A binder at this site on the DUF951 domain-containing protein faced a mixed chemical problem. Loops rich in glycine and cysteine offered little side-chain bulk to grip, while the neighbouring strands set hydrophobic residues among charged ones.

Target sequence: MEDKNFGLYDIVEMKKQHPCGTNRWKIVRMGADIRIKCEGCGHSVLLPRREFTRKMKKVLVKHEES

Starting antibody Fv: VH: QVQLVQSGAEVKKPGSSVKVSCKASGGTDRYYIFSWVRQAPGQGLEWMGWIIPFRGRTNYAQKFQGRVIITADESSNTAYMELNSLKSEDTAVYYCAKFEQLDDSSGYYDYAMVIGIWGQGTMVTVSS VL: DIVLTQTPLSLPVSLGDQASISCRSSQSVKGWFGGDALHWYLQKPGQSPKLLIYKASNRASGVPDRFSGSGSGTDFTLKISRVEAEDLGVYFCSQDVNWKSITFGAGTKLELK

In silico complex, binder last:
């Protein structure tokens, strides 16, 4: 079982692709629910954290903070 | 509120090409997806393809692959559909349409990005 | 391609009648985030199509509550509880499970007897 480590403003890949053909999602809000925004078409989706974690494949780009 | 306004009716000869324009107004997001759908007289709706202007990404229905070219000018919020090698069977009303994000106020958003805004249509008549 | 079969193709009614329109898909239209990627449009005479119902059962903005959608998987229904004159026209179902092949049903013409 792999741990999934994600944070605010990370770019993630989901297990299934958005119908627009893009599979890059920015995490734009974190809490009990996770909001992600499709980088291809701008569709914003709000998922329960548990469901997001189950559906996320991997982090593509970690957000850097100084 | 977004509105889609299309170019005027066209009469074309077989073997020629047509290019229909579609201008979006009333508030614009760079993530807009323009789609093209046609309707022959007395017939149903037939999807042709879409473009995401921001990404320059297109997708065409298999039936139109090789004959249709969909382009966009992001600076003027205008999409174009060009159909080549016209035949009489291409006589139809050509609609531009836009995908719309339709959220509801429930606790969890359904994923709803769907064609929701339609232009007025452009009649293209192909006659010999 | 996912084929959508609408029945009936013509539905004559009197004003005030209840109307029911079926759309059956050749395969599941269930989307990635859940819900069915099955939508309903009304095209009134001389007009562009307008979205009525999205994802099987959600009414689009401004659509009266006499319109309702139901069903799941491959079998979907649009109902009008009391037909009004403004409801006359052609109803299309549509699916966009993936955006490489978006398809429409052949249409159901709602018309006066």
């Amino acid at each position: 079982m792999e741990d999934k480590n994600f944070g605010l403003y990370d770019i993630v890949e989901m297990k299934k692709q958005h119908p627009c053909g893009t599979n890059r999602w920015k995490i734009v809000r974190m809490g009990a629910d996770i909001r992600i925004k499709c980088e291809g078409c701008g569709h914003s989706v709000l998922l329960p954290r548990r469901e997001f974690t189950r559906k996320m494949k991997k982090v593509l780009v970690k957000h850097e903070e100084s | 509120q977004v509105q889609l306004v299309q170019s005027g009716a066209e009469v074309k000869k077989p073997g020629s090409s047509v290019k229909v324009s579609c201008k979006a107004s009333g508030g614009t997001d760079r993530y807009y997806i323009f789609s093209w759908v046609r309707q022959a007289p007395g017939q149903g709706l037939e999807w042709m393809g879409w473009i995401i202007p921001f990404r320059g990404r297109t997708n065409y229905a298999q039936k139109f692959q090789g004959r249709v070219i969909i382009t966009a000018d992001e600076s003027s919020n205008t999409a174009y559909m060009e159909l080549n090698s016209l035949k009489s069977e291409d006589t139809a009303v050509y609609y531009c349409a836009k995908f719309e994000q339709l959220d509801d106020s429930s606790g969890y958003y359904d994923y709803a990005m769907v064609i929701g805004i339609w232009g007025q249509g452009t009649m293209v008549t192909v006659s010999s | 391609d996912i084929v959508l079969t609408q029945t009936p193709l013509s539905l004559p009614v009197s004003l005030g009648d209840q109307a029911s329109i079926s759309c059956r898909s050749s395969q599941s239209v269930k989307g990635w985030f859940g819900g069915d990627a099955l939508h309903w449009y009304l095209q009134k005479p001389g007009q562009s199509p307008k979205l009525l119902i999205y994802k099987a059962s959600n009414r689009a903005s401004g659509v009266p509550d006499r319109f309702s959608g139901s069903g799941s998987g491959t079998d979907f229904t649009l109902k009008i509880s009391r037909v009004e004159a403004e409801d006359l026209g052609v109803y299309f179902c549509s699916q966009d499970v993936n955006w490489k092949s978006i398809t429409f049903g052949a249409g159901t013409k709602l018309e006066l007897k």

Binder residues are marked HC (heavy chain) or LC (light chain) and numbered sequentially along each chain; unmarked residues belong to the target. Nothing was measured experimentally, so all structures and binding outcomes are computational predictions.

## Variant 1

Asparagine in place of HC Met113, with threonine in place of LC Trp99, made predicted binding worse. The methionine had rested against target His43, and the tryptophan had covered His18, Pro19 and Cys20. The variant could not be placed reliably. Its smaller polar side chains probably buried less surface, though neither edit could be blamed separately.

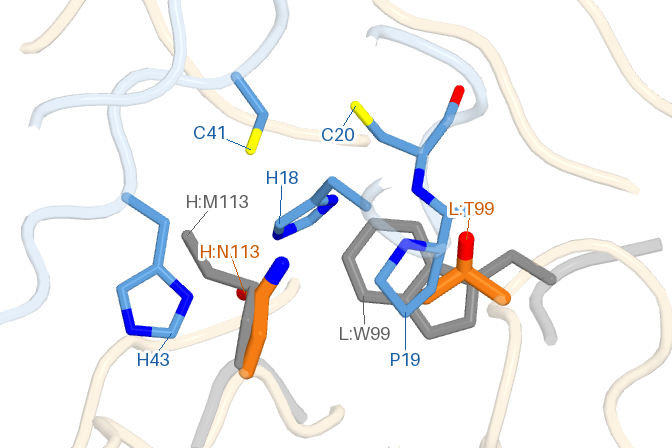
Threonine at LC 99 and asparagine at HC 113 (orange, old side chains gray), laid onto the earlier pose near target His18, Pro19, Cys20 and His43 (blue). The close-ups each come from a single predicted structure, whose polar contacts are dashed; the discussion ignores those that don't recur across predictions.

## Variant 2

With tyrosine in place of HC Gln101 and asparagine in place of HC Ala112, predicted affinity decreased. The glutamine had lain against His43 and hydrogen-bonded to the Ser44 backbone, whereas the alanine had only grazed His43. The new contacts were uncertain, but the glutamine had more to lose.

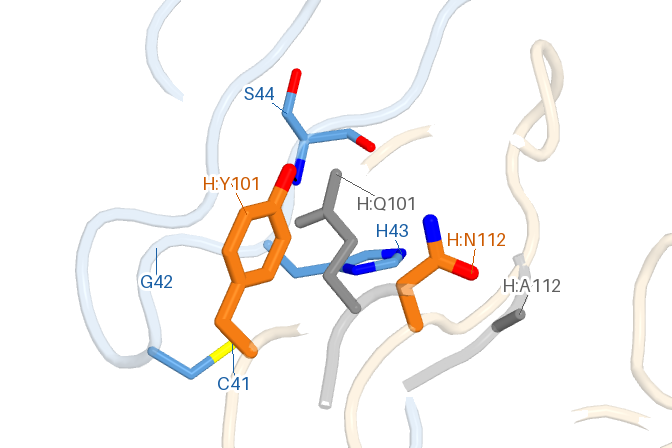
Tyrosine at HC 101 and asparagine at HC 112, with target Cys41 through Ser44.

## Variant 3

For tyrosine in place of HC Gln101 alone, the predicted outcome was a loss of affinity. This edit was therefore harmful by itself. No dependable structure emerged, but a bulky ring probably could not reproduce the amide's hydrogen bond to the Ser44 backbone.

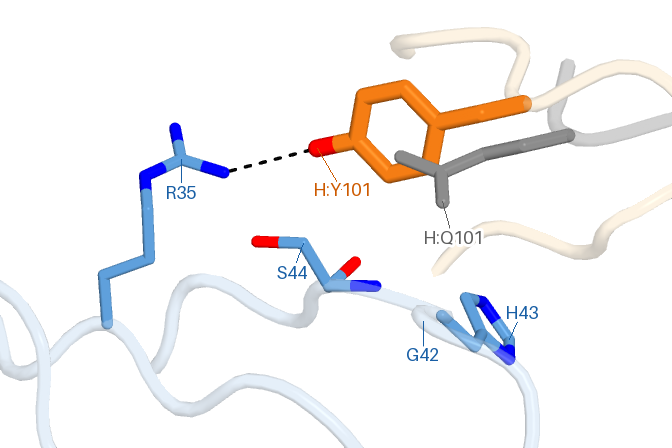
Tyrosine at HC 101, with target Arg35, Gly42, His43 and Ser44.

## Variant 4

The binder received lysine in place of HC Tyr108, arginine in place of HC Tyr109 and proline in place of LC Trp99. Its predicted grip loosened. The three rings had met Leu47, Leu46 and the His18 to Cys20 loop, respectively. Removing so much aromatic surface at once was a plausible cause, although the new arrangement was unresolved.

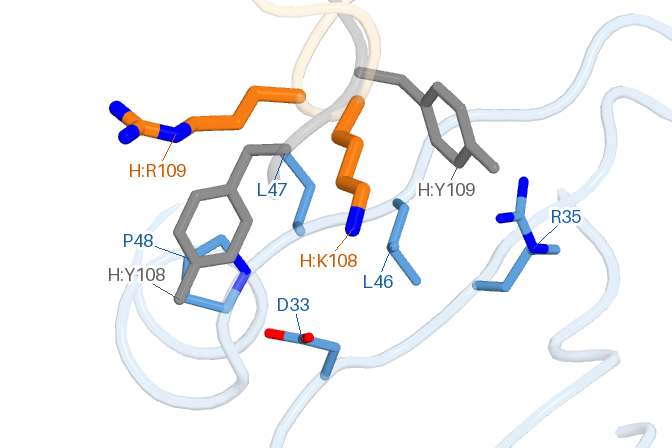
Lysine at HC 108 and arginine at HC 109, with target Asp33, Arg35, Leu46 and Leu47.

## Variant 5

Lysine in place of HC Tyr31, leucine in place of HC Arg57 and glutamine in place of HC Met113 were set against the best design so far, which kept the predicted advantage. The tyrosine had covered Gly40 through Gly42, the arginine had hydrogen-bonded to Thr22 and the Gly21 backbone, and the methionine had touched His43. Without a trustworthy model, their contributions could not be separated.

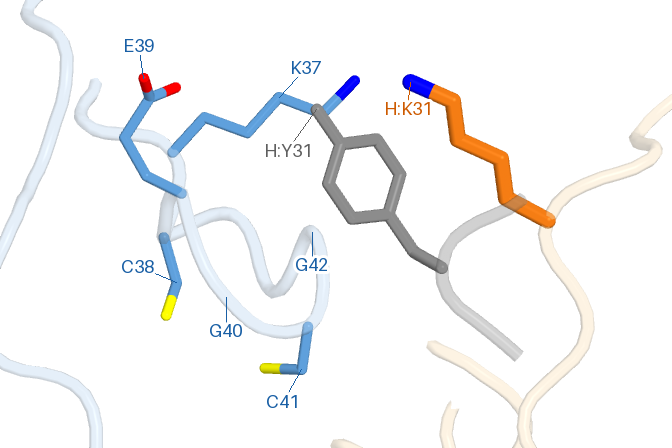
Lysine at HC 31, with target Lys37 through Gly42.

## Variant 6

Isoleucine in place of HC Tyr111 made no clear difference to predicted binding. The ring's contact with Pro19 gave way to a backbone hydrogen bond with His43, and HC Tyr31 lost touch with Gly40. The ring thus seemed dispensable, but edits that only tied were not kept.

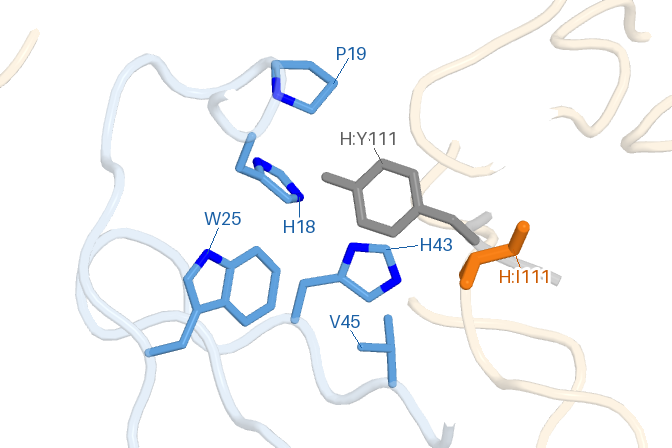
Isoleucine at HC 111, with target Pro19, Trp25, His43 and Val45.

## Variant 7

With lysine in place of HC Tyr31 and serine in place of HC Ala112, predicted affinity held. The lysine abandoned Gly40 through Gly42, while the serine, like the alanine, only brushed His43. A new hydrogen bond between the backbones of HC Tyr109 and target Leu46 may have compensated.

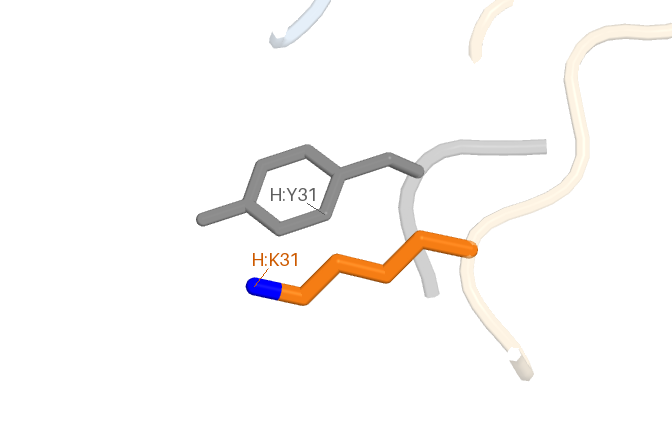
Lysine at HC 31, with the old binder laid onto the new pose and no target residue close enough to draw.

## Variant 8

For leucine in place of both HC Gln101 and HC Tyr111, the prediction was a loss of affinity. The binding geometry was uncertain. Since HC 111 had tolerated the similar isoleucine, suspicion fell on HC 101, where a leucine side chain could not hydrogen-bond to Ser44.

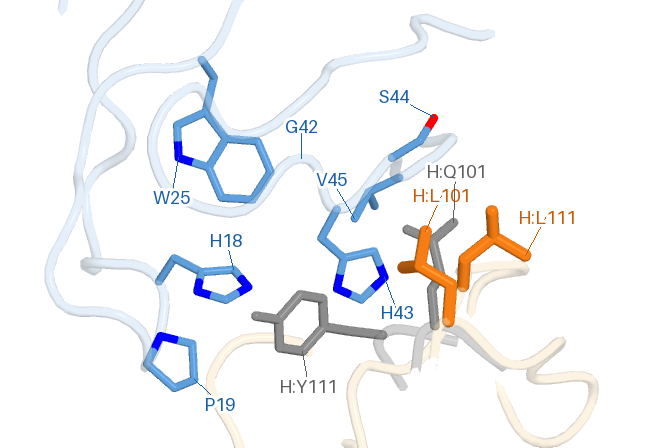
Leucines at HC 101 and HC 111, laid onto the earlier pose near target Pro19, His43 and Ser44.

## Variant 9

The binder took glutamine in place of HC Arg57, phenylalanine in place of HC Tyr111 and leucine in place of LC Asn98. Its predicted grip stayed about the same. The glutamine bonded to the Cys20 backbone instead of Gly21 and Thr22, and the leucine lost a faint contact with Pro19. The HC 111 ring moved from Pro19 to Arg35, Val45 and Leu46. These exchanges apparently balanced out.

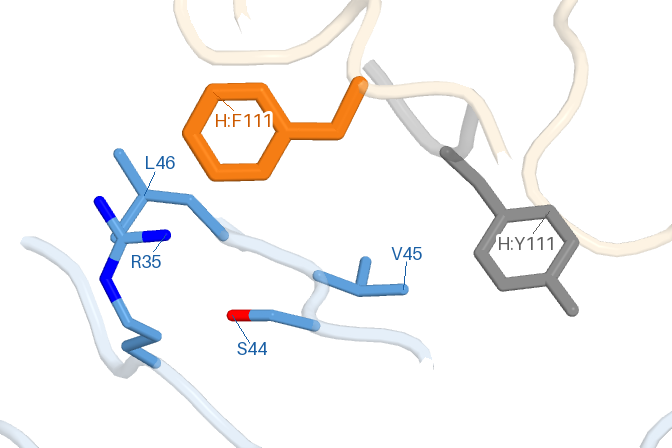
Phenylalanine at HC 111 near target Arg35, Val45 and Leu46, with the old binder laid onto the new pose.

## Variant 10

When leucine in place of HC Tyr111 and arginine in place of LC Trp32 were compared with the best design so far, the variant came second in predicted binding. The tryptophan had leaned on Met14 and Lys16, so arginine may have brought like charges together. No reliable structure was available to check this or to clear the leucine.

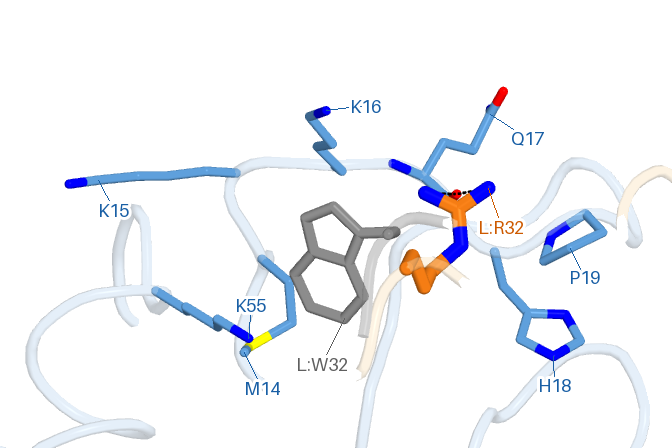
Arginine at LC 32, with target Met14 through Pro19 and Lys55.

## Variant 11

Isoleucine in place of HC Trp50, with phenylalanine in place of HC Tyr108, left predicted binding essentially unchanged. These positions released Cys20 and Leu47, and HC Tyr31 left Gly40 through Gly42. Neighbours appeared to fill in: HC Ile52 reached Cys20, HC Tyr109 reached Leu47 and LC Trp32 reached Pro19.

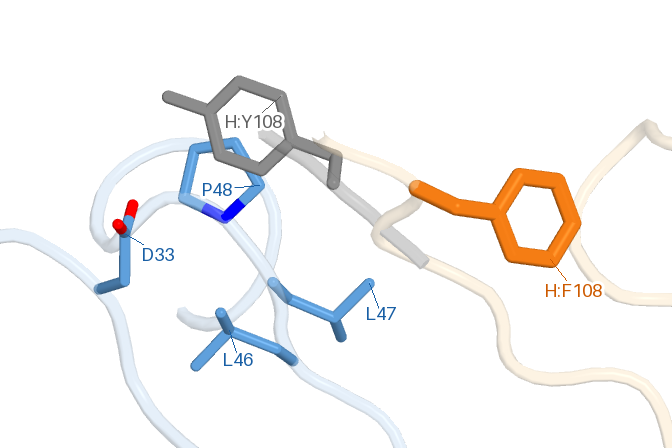
Phenylalanine at HC 108, with target Asp33, Leu46, Leu47 and Pro48.

## Variant 12

As a result of tyrosine in place of HC Asp103, predicted affinity increased. Neither side chain held a steady target contact, so the effect was probably indirect. HC Asp110 gained a salt bridge with Arg35 and a hydrogen bond to the Leu46 backbone, perhaps because its loop settled differently. LC Trp32 shifted from Met14 to Pro19. This became the best design so far.

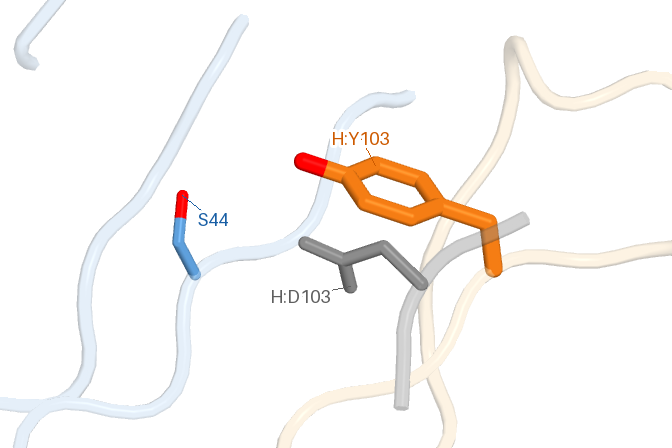
Tyrosine at HC 103, with target Ser44.

## Variant 13

For valine in place of HC Asp110 and tyrosine in place of LC Phe33, the computed outcome was a loss of affinity. Valine could not keep the salt bridge to Arg35, and tyrosine added a hydroxyl to a ring that had sat against Met14, Leu47 and Lys55. Either might have hurt, and the complex was too uncertain to say which.

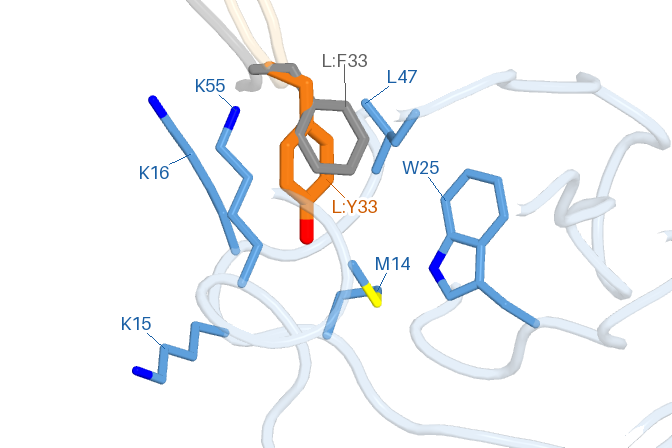
Tyrosine at LC 33, with target Met14, Trp25, Leu47 and Lys55.

## Variant 14

The binder was given isoleucine in place of HC Phe54 and methionine in place of LC Trp99. Its modelled grip weakened. Both rings had touched Cys41, and the tryptophan had also spanned His18 through Cys20. No clear placement emerged, but flat rings may have covered these loops better than aliphatic chains could.

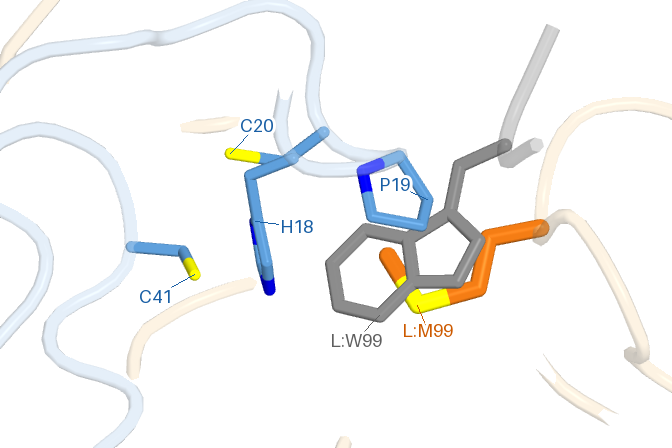
Methionine at LC 99, with target His18, Pro19, Cys20 and Cys41.

## Variant 15

Asparagine in place of HC Gln101 and tyrosine in place of HC Met113 were set against the best design so far, and the predicted advantage went to the variant. The shorter amide kept the Ser44 backbone bond and added one to the Gly42 backbone. The tyrosine extended methionine's His43 contact across Cys41 and Gly42 and hydrogen-bonded to the Cys41 backbone.

Elsewhere, HC Asp29 gained a salt bridge with Lys37, while HC Tyr109 released Leu46. Satisfying exposed backbone groups probably helped, though neither edit was isolated. Both were carried forward.

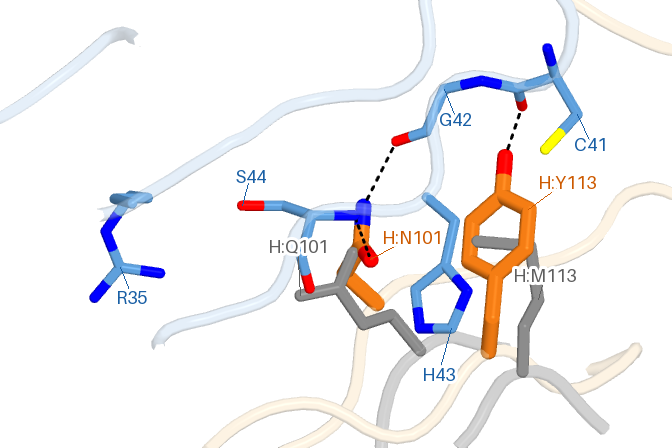
Asparagine at HC 101 and tyrosine at HC 113, with target Arg35 and Cys41 through Ser44.

## Variant 16

Lysine in place of HC Tyr108, with glutamate in place of HC Tyr111, made predicted binding better. Where tyrosine had lain against Arg35 and Ser44, glutamate formed a salt bridge with Arg35. The lysine had no lasting contact, and its predecessor had only skimmed Leu46 and Leu47, so charge pairing was the likelier, though unproven, explanation. HC Tyr103 also reached Arg35, while HC Tyr109 bonded to Asp33 and regained Leu46. Both edits were kept.

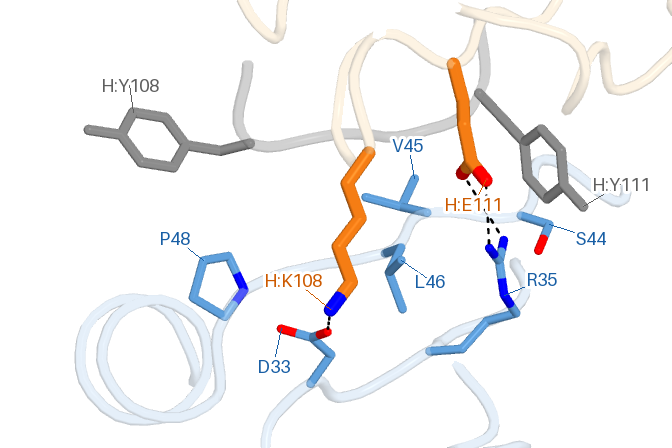
Lysine at HC 108 and glutamate at HC 111, with target Asp33, Arg35, Ser44 and Leu46.

## Variant 17

With isoleucine in place of HC Phe54 and serine in place of HC Asn101, predicted affinity fell sharply. The ring had by then rested on Thr22, Arg24 and Gly40, and the amide had bridged the Gly42 and Ser44 backbones. Serine was perhaps too short to do likewise, but no credible structure emerged, and the lost ring could also have mattered.

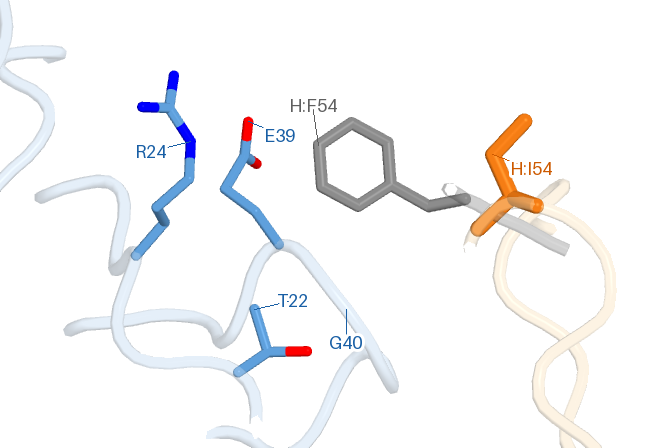
Isoleucine at HC 54, with target Thr22, Arg24, Glu39 and Gly40.

## Variant 18

For lysine in place of HC Arg57, tyrosine in place of LC Trp32 and valine in place of LC Ala37, the predicted outcome was a gain of affinity. The tyrosine preserved contact with Lys16 through Pro19 and Trp25, bonding to the backbone of Lys16 instead of Gln17. The lysine lost arginine's bond to Cys20, and LC 37 still made no steady contact. HC Tyr31 gained Lys37, Cys41 and Gly42 as its neighbours lost contacts. These trades did not clearly explain the gain. All three edits were kept.

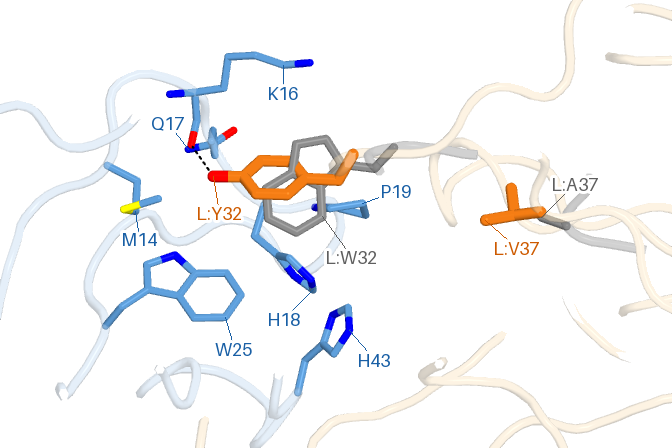
Tyrosine at LC 32 and valine at LC 37, with target Lys16 through Pro19, Trp25 and His43.

## The resulting design

Variant 18 was the best overall, with far better predicted binding than the start. It carried the new residues HC Lys57, HC Asn101, HC Tyr103, HC Lys108, HC Glu111, HC Tyr113, LC Tyr32 and LC Val37.

Final sequence: VH: QVQLVQSGAEVKKPGSSVKVSCKASGGTDRYYIFSWVRQAPGQGLEWMGWIIPFRGKTNYAQKFQGRVIITADESSNTAYMELNSLKSEDTAVYYCAKFENLYDSSGKYDEAYVIGIWGQGTMVTVSS VL: DIVLTQTPLSLPVSLGDQASISCRSSQSVKGYFGGDVLHWYLQKPGQSPKLLIYKASNRASGVPDRFSGSGSGTDFTLKISRVEAEDLGVYFCSQDVNWKSITFGAGTKLELK

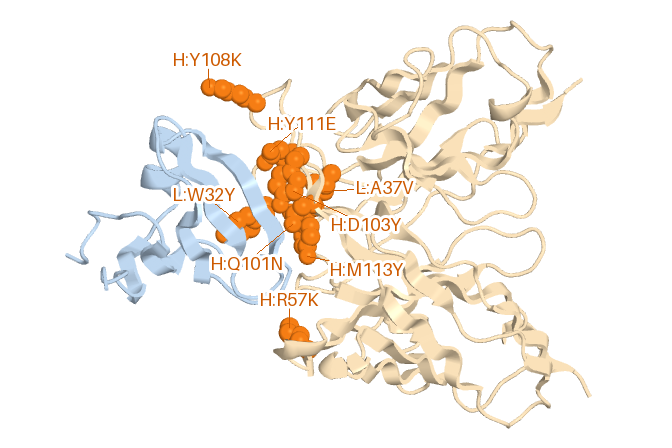
The final complex, with the target pale blue, the binder pale orange and side chains that differ from the start as orange spheres.

The predictions favored hydrogen bonds to the target backbone at Cys41, Gly42 and Ser44, supplied by an amide at HC 101 and tyrosine at HC 113. They also favored acidic partners for basic residues, with HC Glu111 facing Arg35 and HC Asp29 facing Lys37. Aromatic rings carried much of the rest: LC 32 and LC 99 on the Lys16 to Cys20 loop, LC 33 and HC 109 on the hydrophobic strand residues, HC 54 on Gly40, and HC 103 beside Arg35. HC 31, HC 50, HC 57 and HC 108 were more forgiving.

The clearest thing to avoid was tyrosine at HC 101. On the weaker evidence of combined edits, the predictions also disfavored leucine or serine there, amides at HC 113, arginine at LC 32, and losing the ring at HC 54 or LC 99.